Shaping an antibody against the anti-sigma-K factor RskA

The target is RskA from Nocardiopsis flavescens, possibly just one domain of it: MVSGALVSVNGRLAAQEARTAEVEELLAAADTNMVSAPLGDGRAAVFASYDRDAAVLVVEGLPAAPAGMVYRMWWVDGGGPRPAGVLEPSGGDRHAGVADAMGAPDQLWVSLEPEGDVSGPGGGELSIDL

The starting design is an antibody Fv: VH: QVQLQESGPGLVAPSQSLSITCTVSGFSLTQFNVNWVRQPPGKGLEWLGMIGLKGGTSYNSALKSRLSISKDNSKSQVFLKMNSLHTDDTARYYCAREYLYTLNYWGQGTTLTVSS VL: DIVLTQSPASLSASVGETVTITCRASGNDVYYLAWYQQKQGKSPQLLVYYVDILADGVPSRFSGSGSGTQYSLKINSLQPDDFGSYYCQHGYNNVVTFGGGTKLEIK

Computed backbone of the complex, before any changes:
């Protein structure tokens, strides 16, 4: 089942890039649930499916990453942060990405990291309670 | 809308302890780290330490043995404790909200004078 | 831990002049370098983050630059309101380091 209003707005913002099919499948999953929350001084929507063990993150109001840097996502539970993927730019201060290997996290964190560096957020992380 | 406000004793004698409270509003302590910074009169900024989203702490190594930072998320308060005060600890003490590895909102600071 | 060495310690300049303040880092690839302005009797305020991105509301006559171990803050067309102290800062791995500061006095 797909929520028409949510798919049309958030799916288009997040998925207009090359990720369209994966995002569409995730947003169409029967168990997909949405959380909307502040992220830093901006705002995020998380579309999570436990059945698919993944989520789509859509962010507005986050400055563009400098060259050589990415916004990296982290799943957080009692054991600390685990890499969840990267956000891709989707115009201006907007970003989107797919976070996989979700498990049962308490939070999703976002930090600005050098490309390819998954050693962990070094402070400065922003968070969304799930 | 984001605000931080420090509250402390003002004047303390040497060898005693300092306790400063930072009360925050407009954001959650579960979503932003908070840092403590001091500035002696006429001198530069000195980082003291920080408390993270899950309560983990990190301290200036030169001061670590005398510092303790804690927080109460439900009261929106961060606490700085410093033991064994010297006159060299006379400074203005700030708390600041961390954002993208920077400190983007600061309290107005509270002055501590350590004097006999 | 990164050590930041700021120069000059103080600087005098006239309104309308251009000044440059430097910050030297003890390690390479300081991506998270920031600059703060502190006016007399006030709290520091963020000016520049990520080396060269202006914080909201900061006039475009301020600019940051640098790479490797060398970083600079440039102020074009000094205004009377630009006077005060300037600090560079790096934060990573839950440690924050400030430069020693530069006091900018207007002649």
């Amino acid at each position: 089942m797909v929520s028409g209003a949510l798919v049309s707005v958030n799916g288009r913002l997040a998925a207009q890039e090359a990720r369209t099919a994966e995002v569409e499948e995730l947003l169409a999953a029967a168990d997909t649930n949405m959380v909307s929350a502040p992220l830093g001084d901006g705002r995020a929507a998380v579309f999570a499916s436990y059945d698919r063990d993944a989520a789509v993150l859509v962010v507005e109001g986050l400055p563009a990453a400098p060259a050589g840097m990415v916004y990296r996502m982290w799943w957080v539970d009692g054991g600390g942060p685990r890499p969840a993927g990267v956000l891709e730019p989707s115009g201006g201060d907007r970003h989107a990405g797919v976070a996989d290997a979700m498990g049962a996290p308490d939070q999703l964190w976002v930090s600005l990291e050098p490309e390819g560096d998954v050693s962990g957020p070094g402070g400065g992380e922003l968070s969304i309670d799930l | 809308q984001v605000q931080l406000q420090e509250s402390g004793p003002g004047l303390v004698a040497p060898s005693q302890s300092l306790s400063i409270t930072c009360t925050v509003s407009g954001f959650s302590l579960t979503q932003f780290n908070v840092n403590w910074v001091r500035q002696p009169p006429g001198k530069g900024l000195e980082w003291l330490g920080m408390i993270g989203l899950k309560g983990g702490t990190s301290y200036n190594s030169a001061l670590k043995s005398r510092l303790s930072i804690s927080k109460d998320n439900s009261k929106s308060q961060v606490f700085l404790k410093m033991n064994s005060l010297h006159t060299d600890d006379t400074a203005r003490y700030y708390c600041a909200r961390e954002y993208l590895y920077t400190l983007n909102y600061w309290g107005q600071g509270t002055t501590l004078t350590v004097s006999s | 831990d990164i050590v930041l060495t700021q120069s000059p310690a103080s600087l005098s300049a006239s309104v309308g002049e251009t000044v440059t303040i430097t910050c030297r880092a003890s390690g390479n690839d300081v991506y998270y370098l920031a600059w703060y302005q502190q006016k007399q009797g006030k709290s520091p305020q963020l000016l520049v983050y990520y080396v060269d991105i202006l914080a909201d509301g900061v006039p475009s006559r301020f600019s940051g630059s640098g790479s490797g171990t060398q970083y600079s803050l440039k102020i074009n067309s000094l205004q009377p309101d630009d006077f005060g102290s300037y600090y560079c800062q790096h934060g990573y791995n839950n440690v924050v380091t400030f430069g020693g500061g530069t006091k900018l006095e207007i002649k």

Everything said here about structures and binding comes from computation, not measurement. Numbering is sequential along each chain. Antibody residues are marked HC (heavy chain) or LC (light chain), and unmarked residues are the target's.

How does the starting design sit? CDR-H3 runs across the site, with HC Arg97 forming a salt bridge to Asp41, HC Tyr99 and HC Leu100 resting against Leu126, and HC Tyr101 hydrogen bonding to Glu113 and the glycine loop at Gly122 and Gly123. Light-chain tyrosines cover Pro66, Met69, Leu112 and Pro114, while CDR-L3 bonds to the Gly122 backbone. This design is the initial baseline, and any variant predicted to bind better replaces it.

HC Lys54 in CDR-H2 only grazes Val76, Asp106, Gln107 and Trp109, and framework residue LC Tyr49 brushes Pro63. Does changing HC lysine 54 to arginine and LC tyrosine 49 to leucine compromise binding? It doesn't; it strengthens predicted binding, and both substitutions are kept. The arginine lies against Val76 and Trp109 and hydrogen bonds to the Asp77 backbone, while the leucine makes no lasting contact. Arginine's longer reach and flat tip plausibly help, though neither change is tested alone.

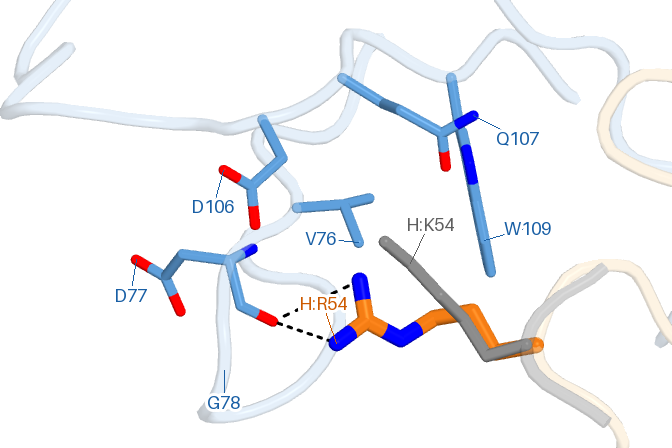
HC lysine 54 to arginine near Val76, Asp77 and Trp109, with the old side chain gray, the new one orange and target residues blue. The close-ups each come from a single predicted structure, whose polar contacts are dashed; some don't hold up in repeat predictions, and the text doesn't count them.

HC Phe32 in CDR-H1 rests against Gly40 and Leu126. How would you describe the impact of HC phenylalanine 32 to tyrosine? Negative, according to the prediction, so the baseline stays. The tyrosine keeps those contacts and bonds to the Gly40 backbone, and its neighbors gain bonds to Ser127 and Asp129, but HC Leu100 leaves Leu126. The extra polar contacts may not repay the disturbed nonpolar packing.

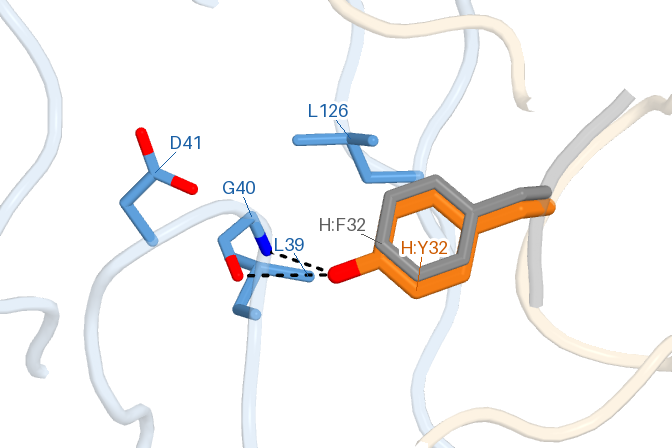
HC phenylalanine 32 to tyrosine beside Gly40, Asp41 and Leu126.

HC Leu53 in CDR-H2 touches Trp109 and Glu125, and HC Tyr99 touches Leu126. Does a variant with HC leucine 53 to isoleucine and HC tyrosine 99 to methionine bind less well than the baseline? Yes, less well in the model, and it is dropped. The isoleucine loses Trp109, the methionine trades Leu126 for Gly40 and Asp41, and HC Glu98 releases Gly124. A flexible methionine may support CDR-H3 less well than a ring, but either substitution could be responsible.

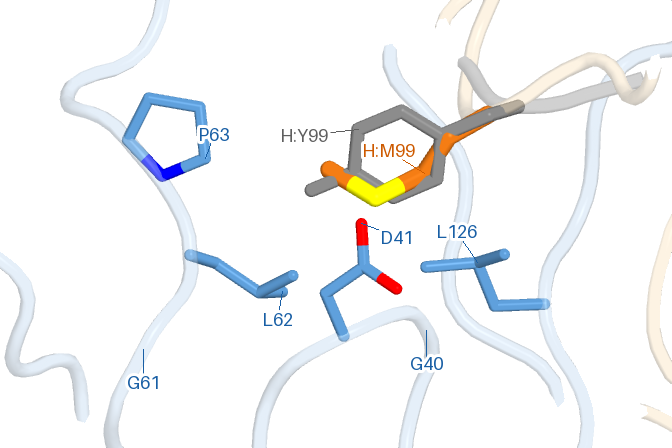
HC tyrosine 99 to methionine among Gly40, Asp41, Pro63 and Leu126.

Alongside those same residues, HC Thr30 bonds through its backbone to Ser127, and LC Tyr50 in CDR-L2 covers Pro66 and Leu112. Is binding compromised by HC threonine 30 to serine, HC leucine 53 to phenylalanine, HC tyrosine 99 to arginine and LC tyrosine 50 to serine together? Yes, predicted binding suffers badly, and none is kept. The variant has no reliable placement, so its contacts are unknown. Removing two rings from nonpolar surfaces is a possible cause.

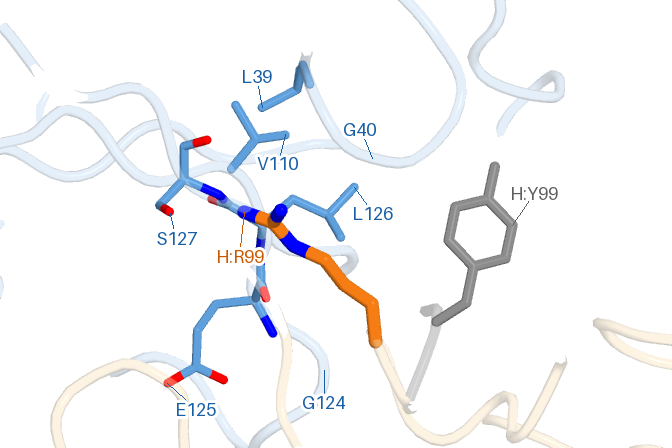
HC tyrosine 99 to arginine near Gly40 and Leu126, with the variant overlaid on the earlier design's pose.

HC Arg97 pairs with Asp41, and LC Tyr92 in CDR-L3 leans on Gly122. What is the impact of HC arginine 97 to lysine with LC tyrosine 92 to aspartate? Strongly negative, the prediction says, and the baseline stands. No trustworthy complex emerges. Lysine keeps the charge but may miss arginine's geometry, while aspartate may be repelled by nearby Glu113 and Asp117.

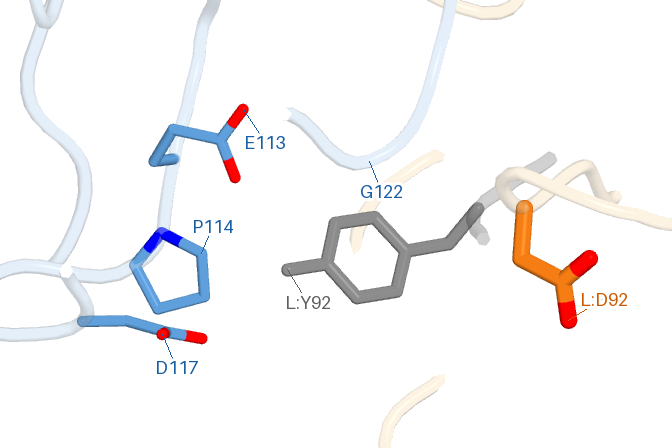
LC tyrosine 92 to aspartate near Glu113, Asp117 and Gly122.

HC Phe32 and HC Tyr99 both meet Leu126, with the former also on Gly40. Does combining HC phenylalanine 32 to tyrosine with HC tyrosine 99 to leucine give weaker binding than the baseline? Yes, far weaker as computed, and the pair is discarded. The model cannot settle on a binding arrangement. Since the tyrosine substitution alone costs less, losing the ring at HC 99 probably adds to the damage.

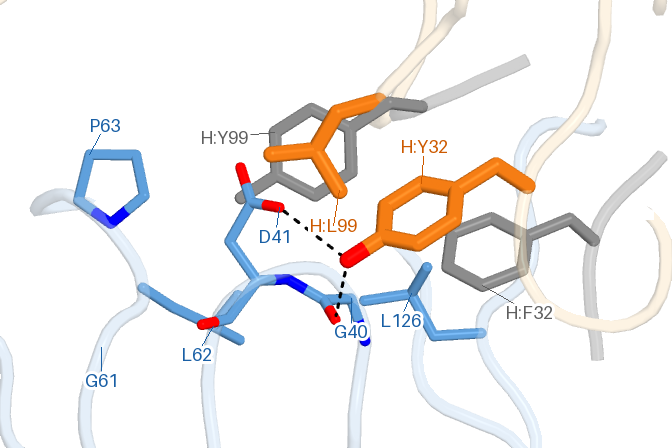
HC tyrosine 99 to leucine and HC phenylalanine 32 to tyrosine around Gly40, Asp41 and Leu126.

HC Tyr105, at the end of CDR-H3, has no lasting contact with the target. Does HC tyrosine 105 to valine compromise binding? No, predicted binding improves, and this becomes the baseline. The valine also stays clear of the target, so contacts do not explain the gain. An indirect effect on the loop's shape is possible.

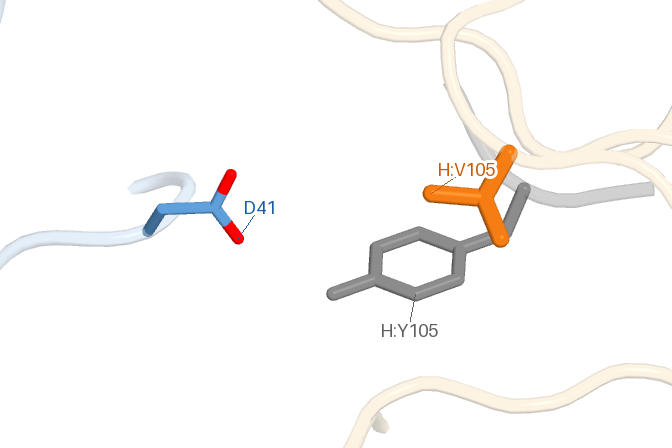
HC tyrosine 105 to valine, shown with Asp41.

HC Leu53 now touches Trp109, while HC Tyr101 lies along Leu112 and the glycine loop, bonding to Glu113 and the backbone of Gly122 and Gly123. How would you describe the effect of HC leucine 53 to asparagine with HC tyrosine 101 to arginine? Positive, by prediction, and both carry forward. The arginine keeps the backbone bonds and forms a salt bridge with Glu113, whereas the asparagine only skims Glu125 and Ser127. HC Tyr99 gains a bond to the Asp41 backbone, and HC Leu100 shifts from Tyr71 and Leu126 to Pro63. Charge pairing is the likeliest benefit, although the arginine is not tested separately.

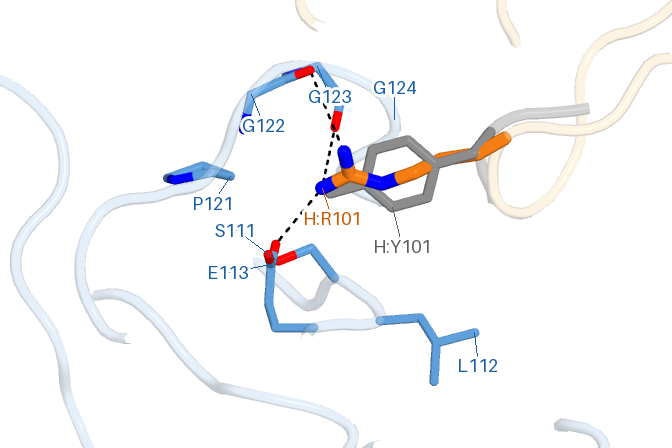
HC tyrosine 101 to arginine beside Glu113, Gly122 and Gly123.

In this baseline, HC Phe32 meets Gly40 and Asp41, HC Glu98 grazes Gly124, HC Leu100 touches Pro63, and HC Arg101 holds Glu113 and the glycine loop. Does binding weaken with HC phenylalanine 32 to tyrosine, HC glutamate 98 to threonine, HC leucine 100 to phenylalanine and HC arginine 101 to lysine? Yes, greatly in the model, and all are dropped. The docking is too uncertain to interpret. Lysine may be unable to bridge glutamate and backbone as arginine does, but the variant also includes the already unfavorable tyrosine.

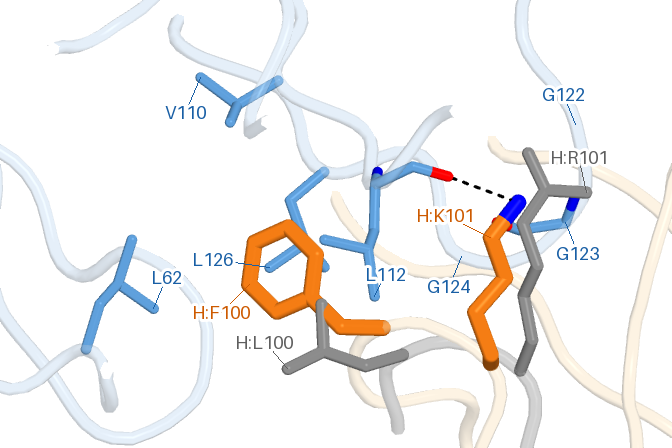
HC arginine 101 to lysine and HC leucine 100 to phenylalanine near Leu112, Gly122 and Leu126.

HC Asn104 in CDR-H3 sits away from the target, and LC Asn94 in CDR-L3 only brushes Gly122 through Gly124. Do HC asparagine 104 to histidine and LC asparagine 94 to tyrosine compromise binding? Yes, predicted binding falls, so the baseline is unchanged. The histidine makes no steady contact, while the tyrosine spreads over Pro121, Gly122, Gly123 and Glu125, adding hydrogen bonds. However, HC Tyr99 loses its bond to Asp41, and HC Arg101 and LC Tyr92 let go of Gly122. Those losses may outweigh the additions.

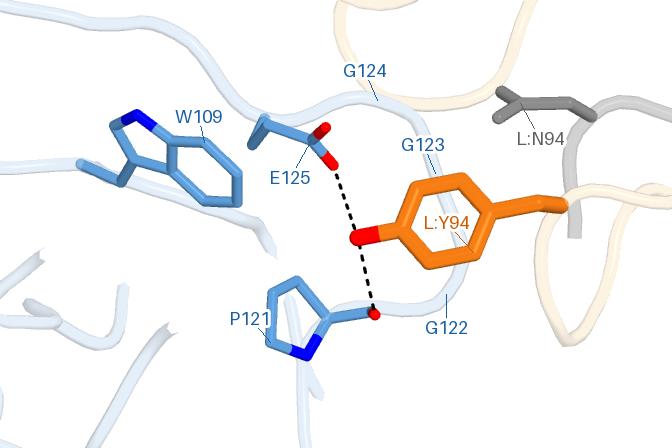
LC asparagine 94 to tyrosine along Pro121, Gly122, Gly123 and Glu125.

HC Phe32 meets Gly40 and Asp41, HC Arg54 touches Trp109, HC Glu98 grazes Gly124, and LC Tyr32 in CDR-L1 covers Met69 while bonding to the Leu112 backbone. What is the impact of HC phenylalanine 32 to histidine, HC arginine 54 to glutamate, HC glutamate 98 to phenylalanine and LC tyrosine 32 to lysine? Severely negative, as modelled, and none survives. No dependable pose is found. Lysine seems a poor partner for Met69, and glutamate would sit near acidic Asp77 and Asp106, but the causes cannot be separated.

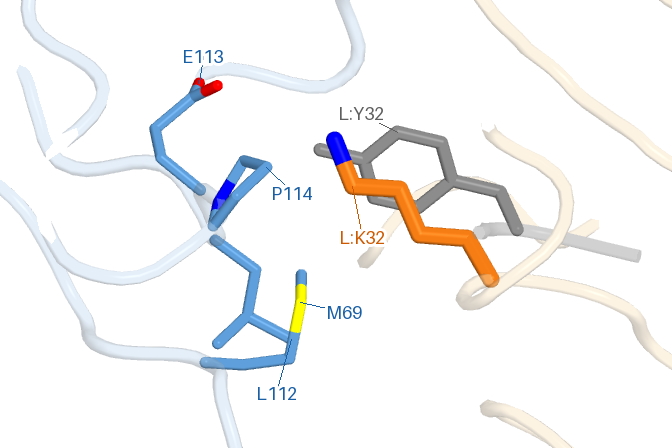
LC tyrosine 32 to lysine near Met69, Leu112 and Pro114.

HC Asn33 in CDR-H1 skims Gly124, HC Gly56 in CDR-H2 makes no contact, LC Tyr31 rests on Pro114, and LC Asn94 brushes the glycine loop. Does a variant with HC asparagine 33 to aspartate, HC glycine 56 to lysine, LC tyrosine 31 to histidine and LC asparagine 94 to tyrosine bind less well than the baseline? No, it is expected to bind better, and all four are adopted. The histidine reaches both Met69 and Pro114, and the tyrosine lies over Gly123 and Glu125, bonding to the latter. Neither HC substitution engages the target steadily. The same tyrosine appeared in a weaker variant, so its value may depend on its companions, or the gain may come from them.

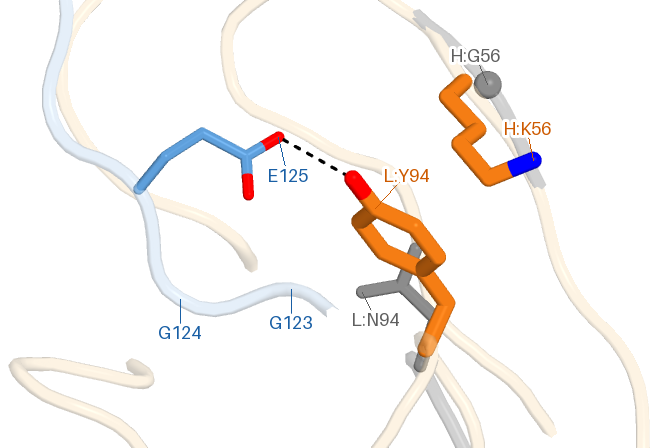
LC asparagine 94 to tyrosine and HC glycine 56 to lysine, shown with Gly123, Gly124 and Glu125.

HC Leu100 rests on Pro63, and LC Asn93 bonds backbone to backbone with Gly122. Do HC leucine 100 to proline and LC asparagine 93 to aspartate compromise binding? Yes, the predicted loss is large, and the baseline stays. The aspartate keeps the backbone bond, but the proline leaves Pro63 and only grazes Leu112 and Gly124, while HC Tyr99 loses Asp41. Proline may distort CDR-H3, and the added negative charge could also hurt.

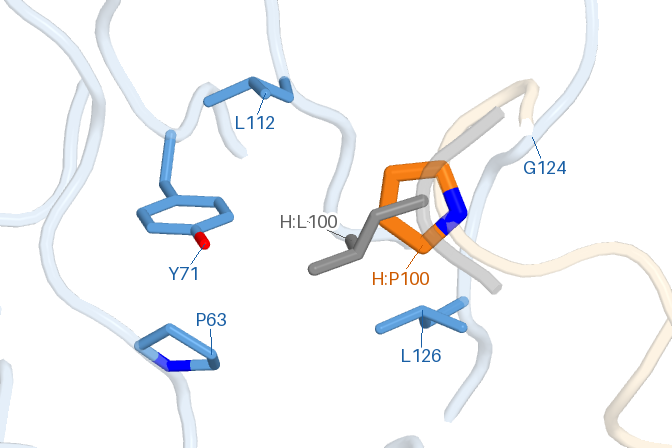
HC leucine 100 to proline among Pro63, Leu112 and Gly124.

HC Arg97 still forms its salt bridge with Asp41, and LC Ile53 in CDR-L2 lightly touches Pro66. How would you describe the impact of HC arginine 97 to tyrosine with LC isoleucine 53 to valine? Negative in the prediction, so neither is kept. The tyrosine only brushes Asp41, and the valine behaves much like isoleucine. Losing the salt bridge is the likely cost, despite HC Arg101 settling closer to Gly122 and Gly123.

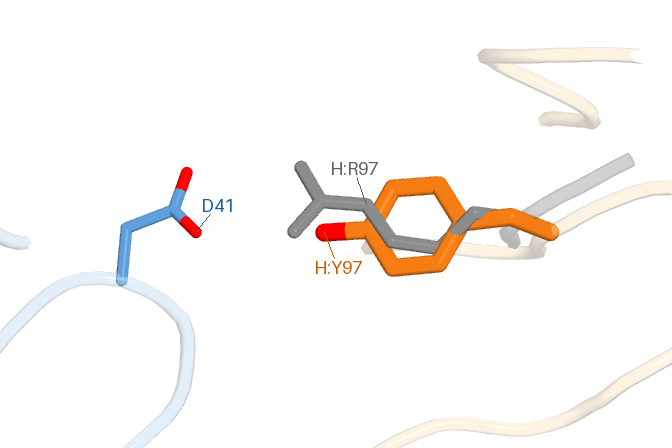
HC arginine 97 to tyrosine beside Asp41.

Which design is best overall? It is the baseline reached with the variant that introduces LC His31. Its modelled interface is confident, and it is predicted to bind far better than the start: VH: QVQLQESGPGLVAPSQSLSITCTVSGFSLTQFDVNWVRQPPGKGLEWLGMIGNRGKTSYNSALKSRLSISKDNSKSQVFLKMNSLHTDDTARYYCAREYLRTLNVWGQGTTLTVSS VL: DIVLTQSPASLSASVGETVTITCRASGNDVHYLAWYQQKQGKSPQLLVLYVDILADGVPSRFSGSGSGTQYSLKINSLQPDDFGSYYCQHGYNYVVTFGGGTKLEIK

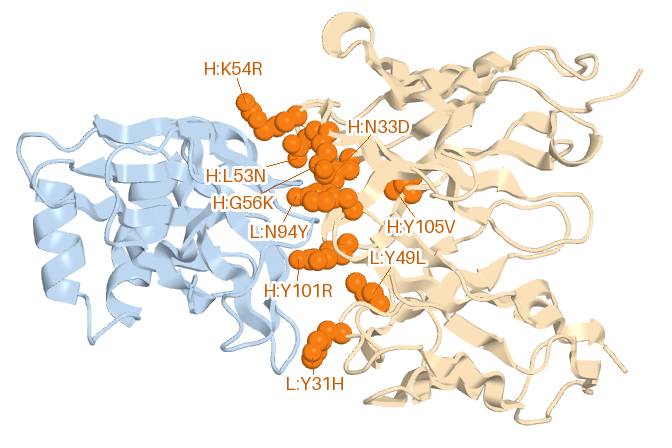
The whole final complex, with the target pale blue, the antibody pale orange and side chains that differ from the start as orange spheres.

What does this target want from a binder? The predictions favor arginines at HC 97 and HC 101, facing Asp41 and Glu113, with the latter also bonding to the glycine loop backbone. Between them, they favor tyrosine at HC 99 over Gly40, Asp41 and Leu126 and leucine at HC 100 against Pro63, flanked by phenylalanine at HC 32 and arginine at HC 54. On the light chain, the favored design has rings at LC 31, 32 and 50 covering Pro66, Met69, Leu112 and Pro114, a backbone bond from LC 93 to Gly122, and tyrosine at LC 94 reaching Glu125.

The clearest thing to avoid is tyrosine at HC 32, which lowers predicted binding by itself. The predictions also disfavor replacing the CDR-H3 arginines, removing the rings at HC 99, LC 32 or LC 50, placing proline at HC 100 and putting acids at LC 92 or LC 93, though these appear only in combinations. Extra contacts alone do not ensure a better prediction, especially when CDR-H3 loses part of its hold.